User: The target is a SnoaL-like domain-containing protein from Actinomycetes.

Target sequence: MNAPTDRADLIELLSRYADIADLKEFTELPGLVFTDPLTLDFESVADIPPMTTPLDDYLEIIRASFAPFTATHHAITGHVIGIDGDRATIHAHVRAEHWLSEEFTGGGPNRWLVVGFYDNEAVRTADGWRLDRVKLTATYQENAHLSGAALAAGQAR

Starting minibinder: GLERYKLLFKMYFPERRKQDQATDALKLAQAAGEFTEDGVYDASIEKGLSPEDAQLVVNLVFKFPAV

The two are predicted to dock like this:
């Protein structure tokens, strides 16, 4: 496969990543998008150390995290891609919107917005490109208290 | 209830003792009606976690991204 085909595949890879969340598809797409295991780098957005985890463990967490959202939308654009043999870097802009059900907001604002960048890494496998490292940097958030905090406040039930 | 957080603690704390302390901290903060960043931090210290580990509990509970 040549460099132009690789670039197209890497762009589509991040589109499929957004579909996991926005379609709540946690059975088939994850294996087409990620390696098992994968590394999560949320140090910038959440001040937690990078962590390598089995894919199934990550999927269980994101399934639970997305359950209270009635809708999400991840707009990923502006890809800057570097390819070096069987490894690639994918820098992209993200605008992610999450709408919580009224159950969790009590009638207040329900839209959590995250604006920032993905700086992901991919590896070429026998079955195509897969993300083996996800890094999110948040540069702006609106109603950030609706993220984990809203779920944390309501988890007693 | 707490299953999501138990999974996060399993991922980010290698020692079972710290995972249990973090879970107990959440239960303590909830029982006290103080399930907030400050309340969970204080409960984590109360349960024997270091300041660094208490902050990690807070970050996992309140800041882990749904992405």
């Amino acid at each position: 496969m040549n460099a132009p085909t690789d670039r197209a595949d890497l762009i589509e890879l991040l589109s499929r990543y957004a579909d996991i969340a926005d379609l709540k598809e946690f059975t088939e797409l994850p294996g087409l998008v990620f390696t098992d295991p994968l590394t999560l780098d949320f140090e910038s957005v959440a001040d937690i150390p990078p962590m390598t985890t089995p894919l199934d463990d990550y999927l269980e967490i994101i399934r639970a995290s997305f359950a209270p959202f009635t809708a999400t939308h991840h707009a990923i654009t502006g890809h800057v891609i570097g390819i070096d043999g069987d490894r690639a870097t994918i820098h992209a802009h993200v605008r992610a919107e999450h709408w919580l059900s009224e159950e969790f907001t009590g009638g207040g604002p329900n839209r959590w917005l995250v604006v920032g960048f993905y700086d992901n890494e991919a590896v070429r496998t026998a079955d195509g490109w897969r993300l083996d490292r996800v890094k999110l940097t948040a540069t702006y958030q609106e109603n950030a208290h609706l993220s984990g905090a809203a779920l944390a406040a309501g988890q007693a039930r | 209830g707490l299953e999501r957080y138990k999974l996060l603690f399993k991922m980010y704390f290698p020692e079972r003792r710290k995972q249990d302390q973090a879970t107990d901290a959440l239960k303590l903060a909830q029982a006290a009606g103080e399930f907030t960043e400050d309340g969970v931090y204080d409960a984590s210290i109360e349960k024997g976690l270091s300041p660094e580990d208490a902050q990690l509990v807070v970050n996992l509970v309140f800041k882990f991204p749904a992405v």

All structures and changes in binding discussed here are predictions rather than measurements.

What happens with p.Gly1Ser/p.Gln30Leu? Binder Gly1 grazes target Gln155 and Arg157, while binder Gln30 has no consistent partner.

Advisor: Predicted binding is essentially unchanged, so the start remains the working design. Ser1 brushes target Leu151 and Leu30 rests against target Gln155, contacts that may be too peripheral to matter.

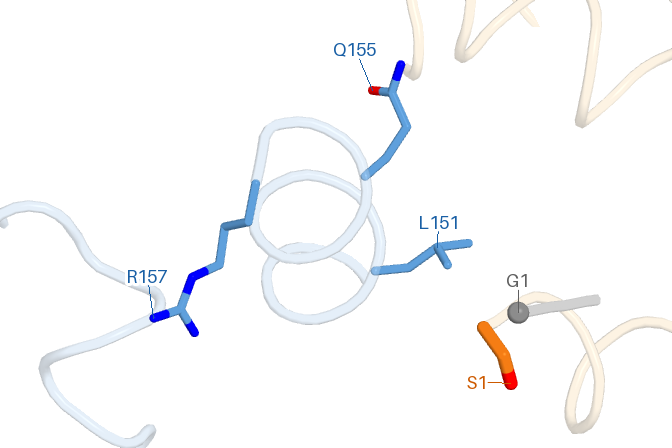
Binder p.Gly1Ser near target Leu151, Gln155 and Arg157, with the old residue gray, the new orange and the target blue. Throughout, dashed lines are the polar contacts of just the one model drawn; the text follows the consensus of the predictions, so the two can differ.

User: And p.Leu7Tyr/p.Lys63Ile? In the binder's first helix, Leu7 lies against target Glu60 and Ile61; in its fourth, Lys63 meets target Ala46.

Advisor: A large predicted loss. Tyr7 keeps its partners and adds target Asp57, and Ile63 still meets Ala46, but binder Arg4 and Asn59 lose packing. Tyrosine's bulk may shift the helix, though either replacement could be responsible.

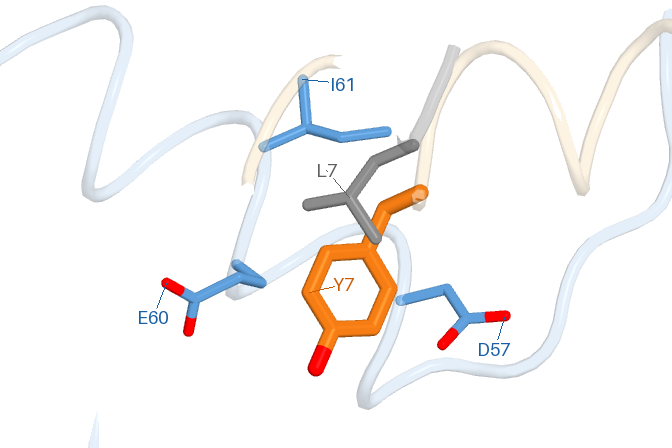
Binder p.Leu7Tyr with target Asp57, Glu60 and Ile61.

User: What about p.Leu7Asp alone, beside that same target Glu60 and Ile61?

Advisor: This mutant shows a predicted loss. Asp7 touches only Ile61. A short, negative side chain probably covers it poorly and is repelled by Glu60.

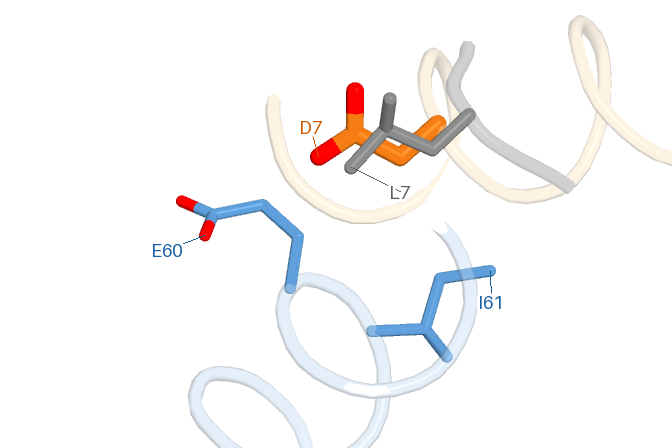
Binder p.Leu7Asp with target Glu60 and Ile61.

User: Binder Phe62, in the fourth helix, only skims target Ser147 and Ala152. How does p.Phe62Asn fare?

Advisor: It brings a predicted loss, despite backbone hydrogen bonds to target Ser147 and Gly148. The contacts don't explain this; perhaps the ring supports the binder's own fold.

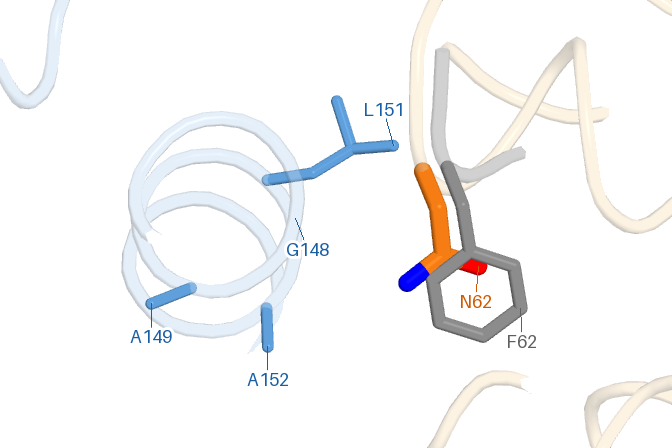
Binder p.Phe62Asn with target Gly148, Ala149, Leu151 and Ala152.

User: Does p.Gln30Glu matter? Gln30, in the binder's second helix, has no lasting hold on the target.

Advisor: The prediction hardly moves. Glu30 finds no regular partner either, so its charge probably stays in solvent.

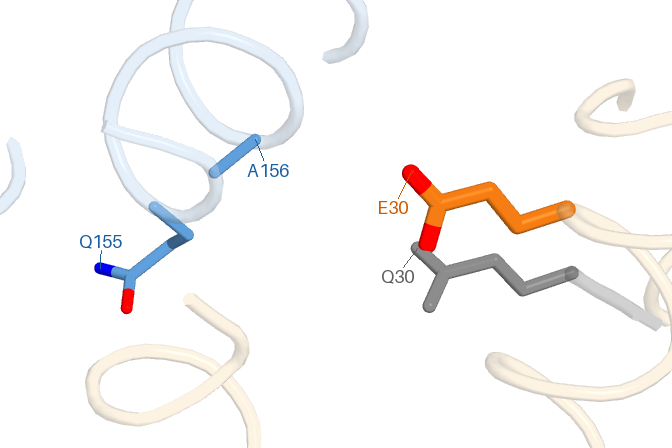
Binder p.Gln30Glu with target Gln155 and Ala156.

User: Next is p.Tyr12His/p.Lys63Phe. Binder Tyr12 covers target Ile48, Pro49 and Met51, and binder Lys63 sits against target Ala46.

Advisor: Together they give a predicted loss. Phe63 keeps Ala46, but His12 retains only Met51. The smaller, more polar ring plausibly leaves this hydrophobic patch exposed, although the two effects cannot be separated.

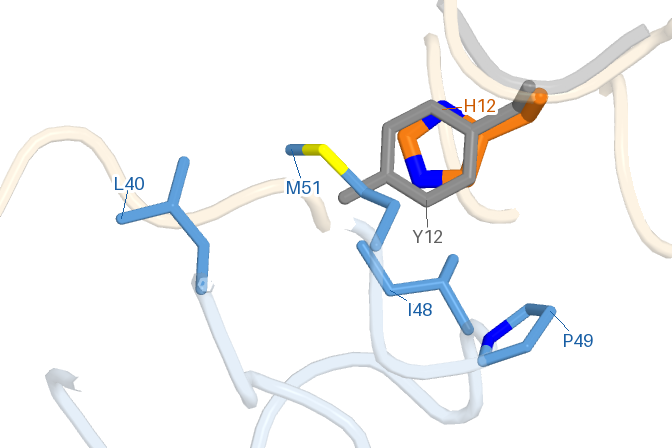
Binder p.Tyr12His with target Leu40, Ile48, Pro49 and Met51.

User: The binder's last residue, Val67, touches target Phe42 and Leu136. What does p.Val67Ile do?

Advisor: It yields a predicted gain and becomes the working design. Ile67 settles among different target residues, Tyr17, Ala21, Ile62, Phe66 and His74, and its backbone hydrogen-bonds to target Tyr118. Binder Ala66 adds a backbone bond to target Tyr58. The larger side chain seems to seat the tail better in a mostly hydrophobic pocket.

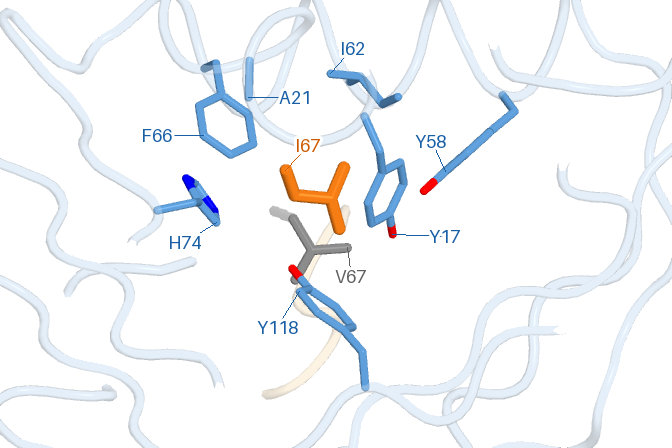
Binder p.Val67Ile with target Tyr17, Ala21, Tyr58, Ile62, Phe66, His74 and Tyr118.

User: How about p.Asn59Lys? Asn59, in the binder's fourth helix, hydrogen-bonds to the backbone of target Asp47.

Advisor: The result is a predicted loss. Lys59 keeps that bond, forms a salt bridge with Asp47 and packs against it and target Ile48. However, the tail's bonds to target Tyr58 and Tyr118 disappear, which may outweigh the new charge pair.

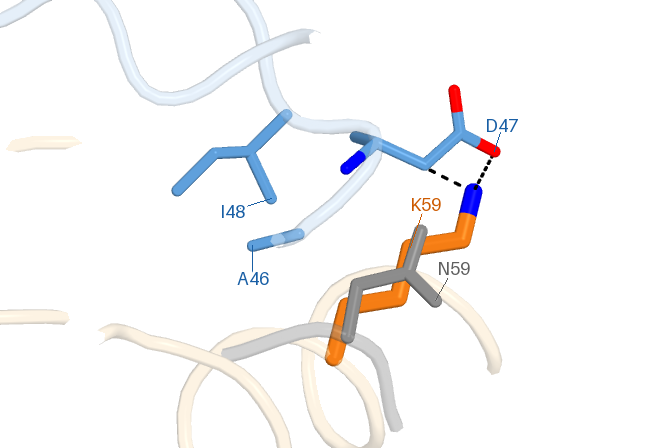
Binder p.Asn59Lys with target Ala46, Asp47 and Ile48.

User: And p.Pro65Leu? In the binder's tail, Pro65 nestles against target Phe42, Val45 and Leu136.

Advisor: That is a predicted loss. Leu65 trades Phe42 for target Trp112, and the tail's bond to target Tyr118 goes. Proline's rigid ring likely helps aim the final residues into the pocket.

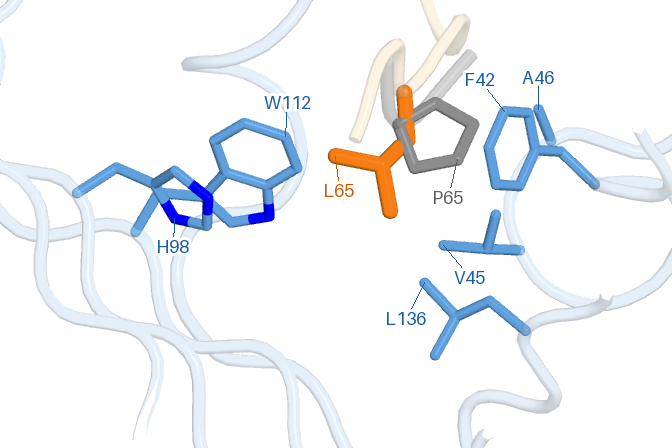
Binder p.Pro65Leu with target Phe42, Val45, Ala46, His98, Trp112 and Leu136.

User: Leu60, in the binder's fourth helix, leans on target Ile48. What follows from p.Leu60Ala?

Advisor: No appreciable change is predicted, and the working design keeps leucine. Ala60 scarcely reaches Ile48, so that contact may be dispensable, or offset by changes such as a new salt bridge from binder Lys10 to target Asp57.

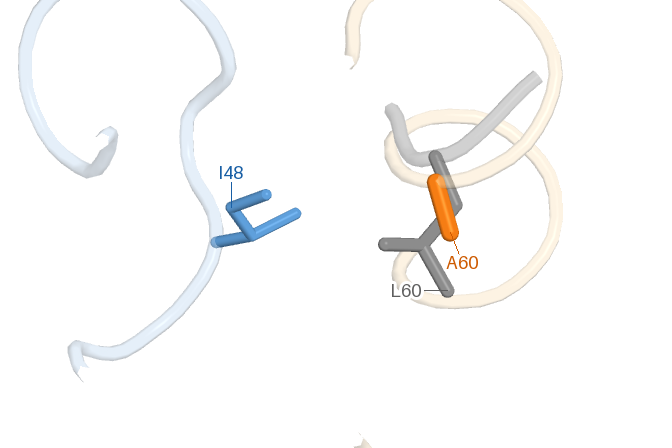
Binder p.Leu60Ala with target Ile48.

User: What if p.Leu60Phe puts a ring against target Ile48?

Advisor: The predicted loss is large. Phe60 still contacts Ile48, but the tail loses its bond to target Tyr118. Since alanine is tolerated, crowding is a plausible cause.

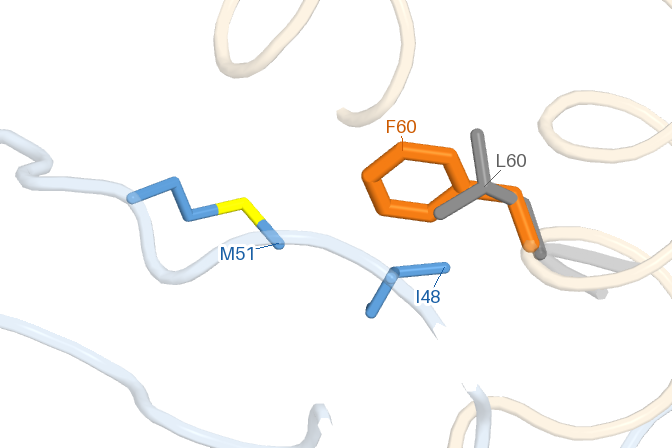
Binder p.Leu60Phe with target Ile48 and Met51.

User: How does p.Ile67Phe do? Binder Ile67 occupies the pocket by target Tyr17 and bonds to target Tyr118.

Advisor: It comes out as a predicted loss. Phe67 also reaches target Ile20, Phe34 and Tyr58, but lacks the Tyr118 bond. The stiff ring may fit only by displacing the backbone.

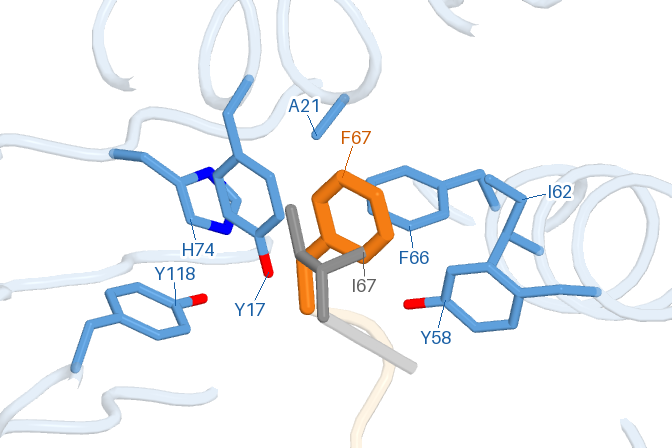
Binder p.Ile67Phe with target Tyr17, Ala21, Tyr58, Ile62, Phe66, His74 and Tyr118.

User: In the working design, binder Gln30 now hydrogen-bonds to the backbone of target Ala152. What about p.Gln30His?

Advisor: Predicted binding stays level. His30 gives up the bond and just brushes target Ala156, suggesting that this position contributes little.

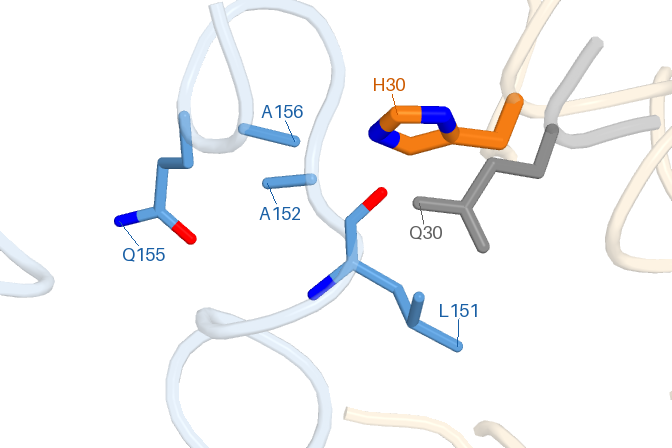
Binder p.Gln30His with target Leu151, Ala152, Gln155 and Ala156.

User: And p.Leu60Glu, where the binder's leucine meets target Ile48?

Advisor: This mutant suffers a large predicted loss. It cannot be placed reliably on the target, so there are no contacts to interpret. A charge may be costly in these nonpolar surroundings.

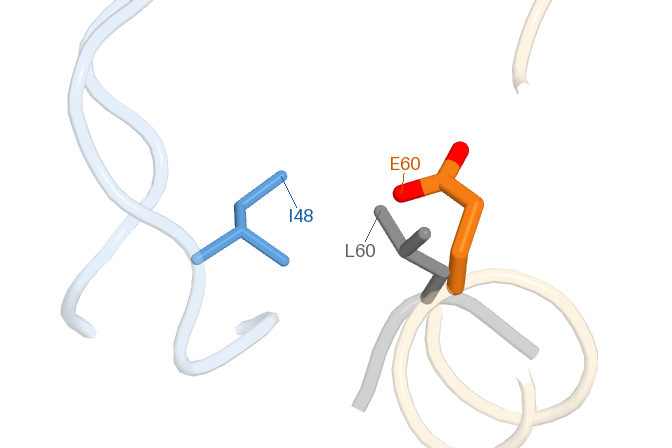
Binder p.Leu60Glu with target Ile48.

User: Consider p.Phe35Trp/p.Ile67Met. Phe35, in a binder loop, rests on target Ala152, and binder Ile67 sits in the pocket by target Tyr17.

Advisor: A predicted gain makes this pair the working design. Trp35 only grazes target Gln155. Met67 packs against target Tyr17, Ile20, Ala21, Ile62 and Phe66, with backbone bonds to Tyr17 and Tyr118. Its flexible chain may fill the pocket without straining the backbone, but this mutant alone cannot assign credit.

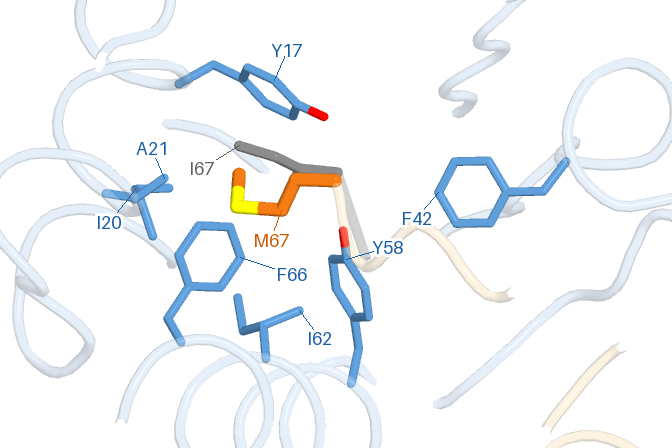
Binder p.Ile67Met with target Tyr17, Ile20, Ala21, Phe42, Tyr58, Ile62 and Phe66.

User: Then what does p.Met67Ile do, keeping binder Trp35? Met67 has that pocket packing and the bonds to target Tyr17 and Tyr118.

Advisor: Reverting causes a predicted loss. Ile67 touches only target Tyr17, Ile62 and Phe66, without those bonds, and binder Ala66 loses its bond to target Tyr58. Methionine therefore appears to matter, at least alongside Trp35.

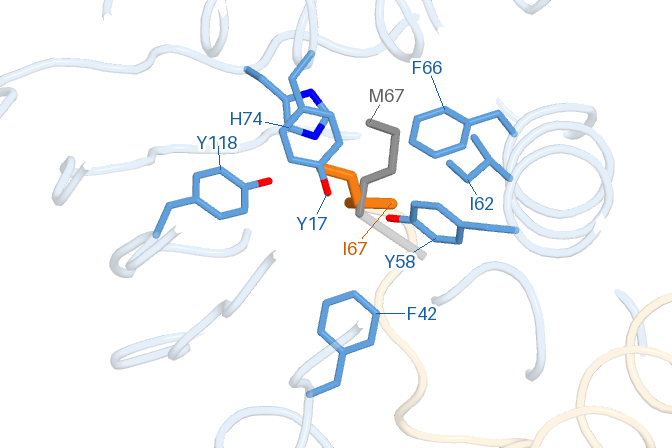
Binder p.Met67Ile with target Tyr17, Phe42, Tyr58, Ile62, Phe66, His74 and Tyr118.

User: What about p.Arg4Asp? Arg4, in the binder's first helix, now lies against target Ala64, Leu151 and Gly154.

Advisor: It gives a predicted gain and joins the working design. Asp4 keeps Ala64 and Leu151 and adds no partner, so the contacts leave this unexplained. A negative charge near a helix's start may stabilize it.

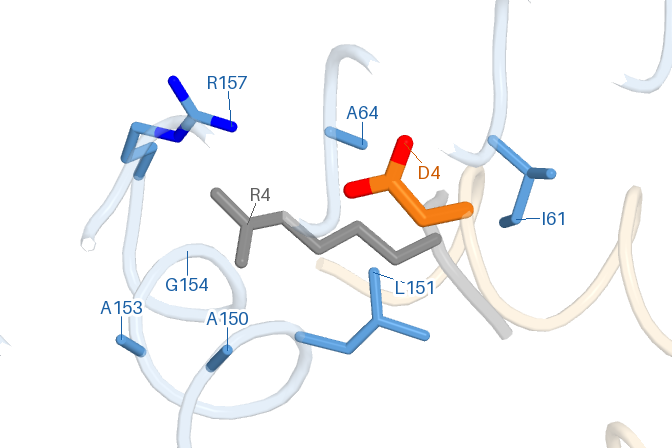
Binder p.Arg4Asp with target Ile61, Ala64, Ala150, Leu151, Ala153, Gly154 and Arg157.

User: Which design is best overall?

Advisor: The one carrying p.Arg4Asp/p.Phe35Trp/p.Val67Met, a large predicted gain over the start, with a confidently modelled interface.

Final sequence: GLEDYKLLFKMYFPERRKQDQATDALKLAQAAGEWTEDGVYDASIEKGLSPEDAQLVVNLVFKFPAM

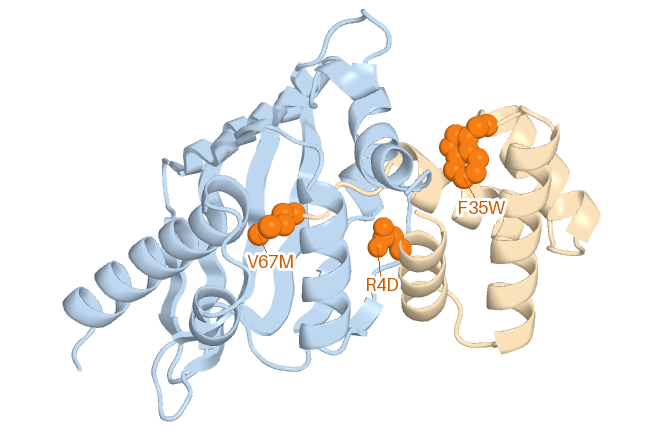
The final complex, with the target pale blue, the binder pale orange and side chains differing from the start as orange spheres.

User: What does this target want from a binder?

Advisor: The predictions favor a hydrophobic tail anchored in the pocket around target Tyr17, Ile20, Ala21, Ile62 and Phe66. Flexible methionine suits binder position 67 best among the residues tried, with rigid Pro65 before it and the tail's backbone bonded to target Tyr17, Tyr58 and Tyr118.

Outside the pocket, they favor binder Leu7 against target Ile61, and probably Tyr12 over target Ile48, Pro49 and Met51. Binder position 60 takes leucine or alanine, position 4 prefers aspartate to arginine, and Asn59 and Phe62 are worth keeping. Position 30 is tolerant, and Trp35's own contribution is unresolved.

They disfavor acidic residues at binder positions 7 and 60, phenylalanine at 60 and 67, and extra contacts that come at the expense of the tail's hydrogen bonds.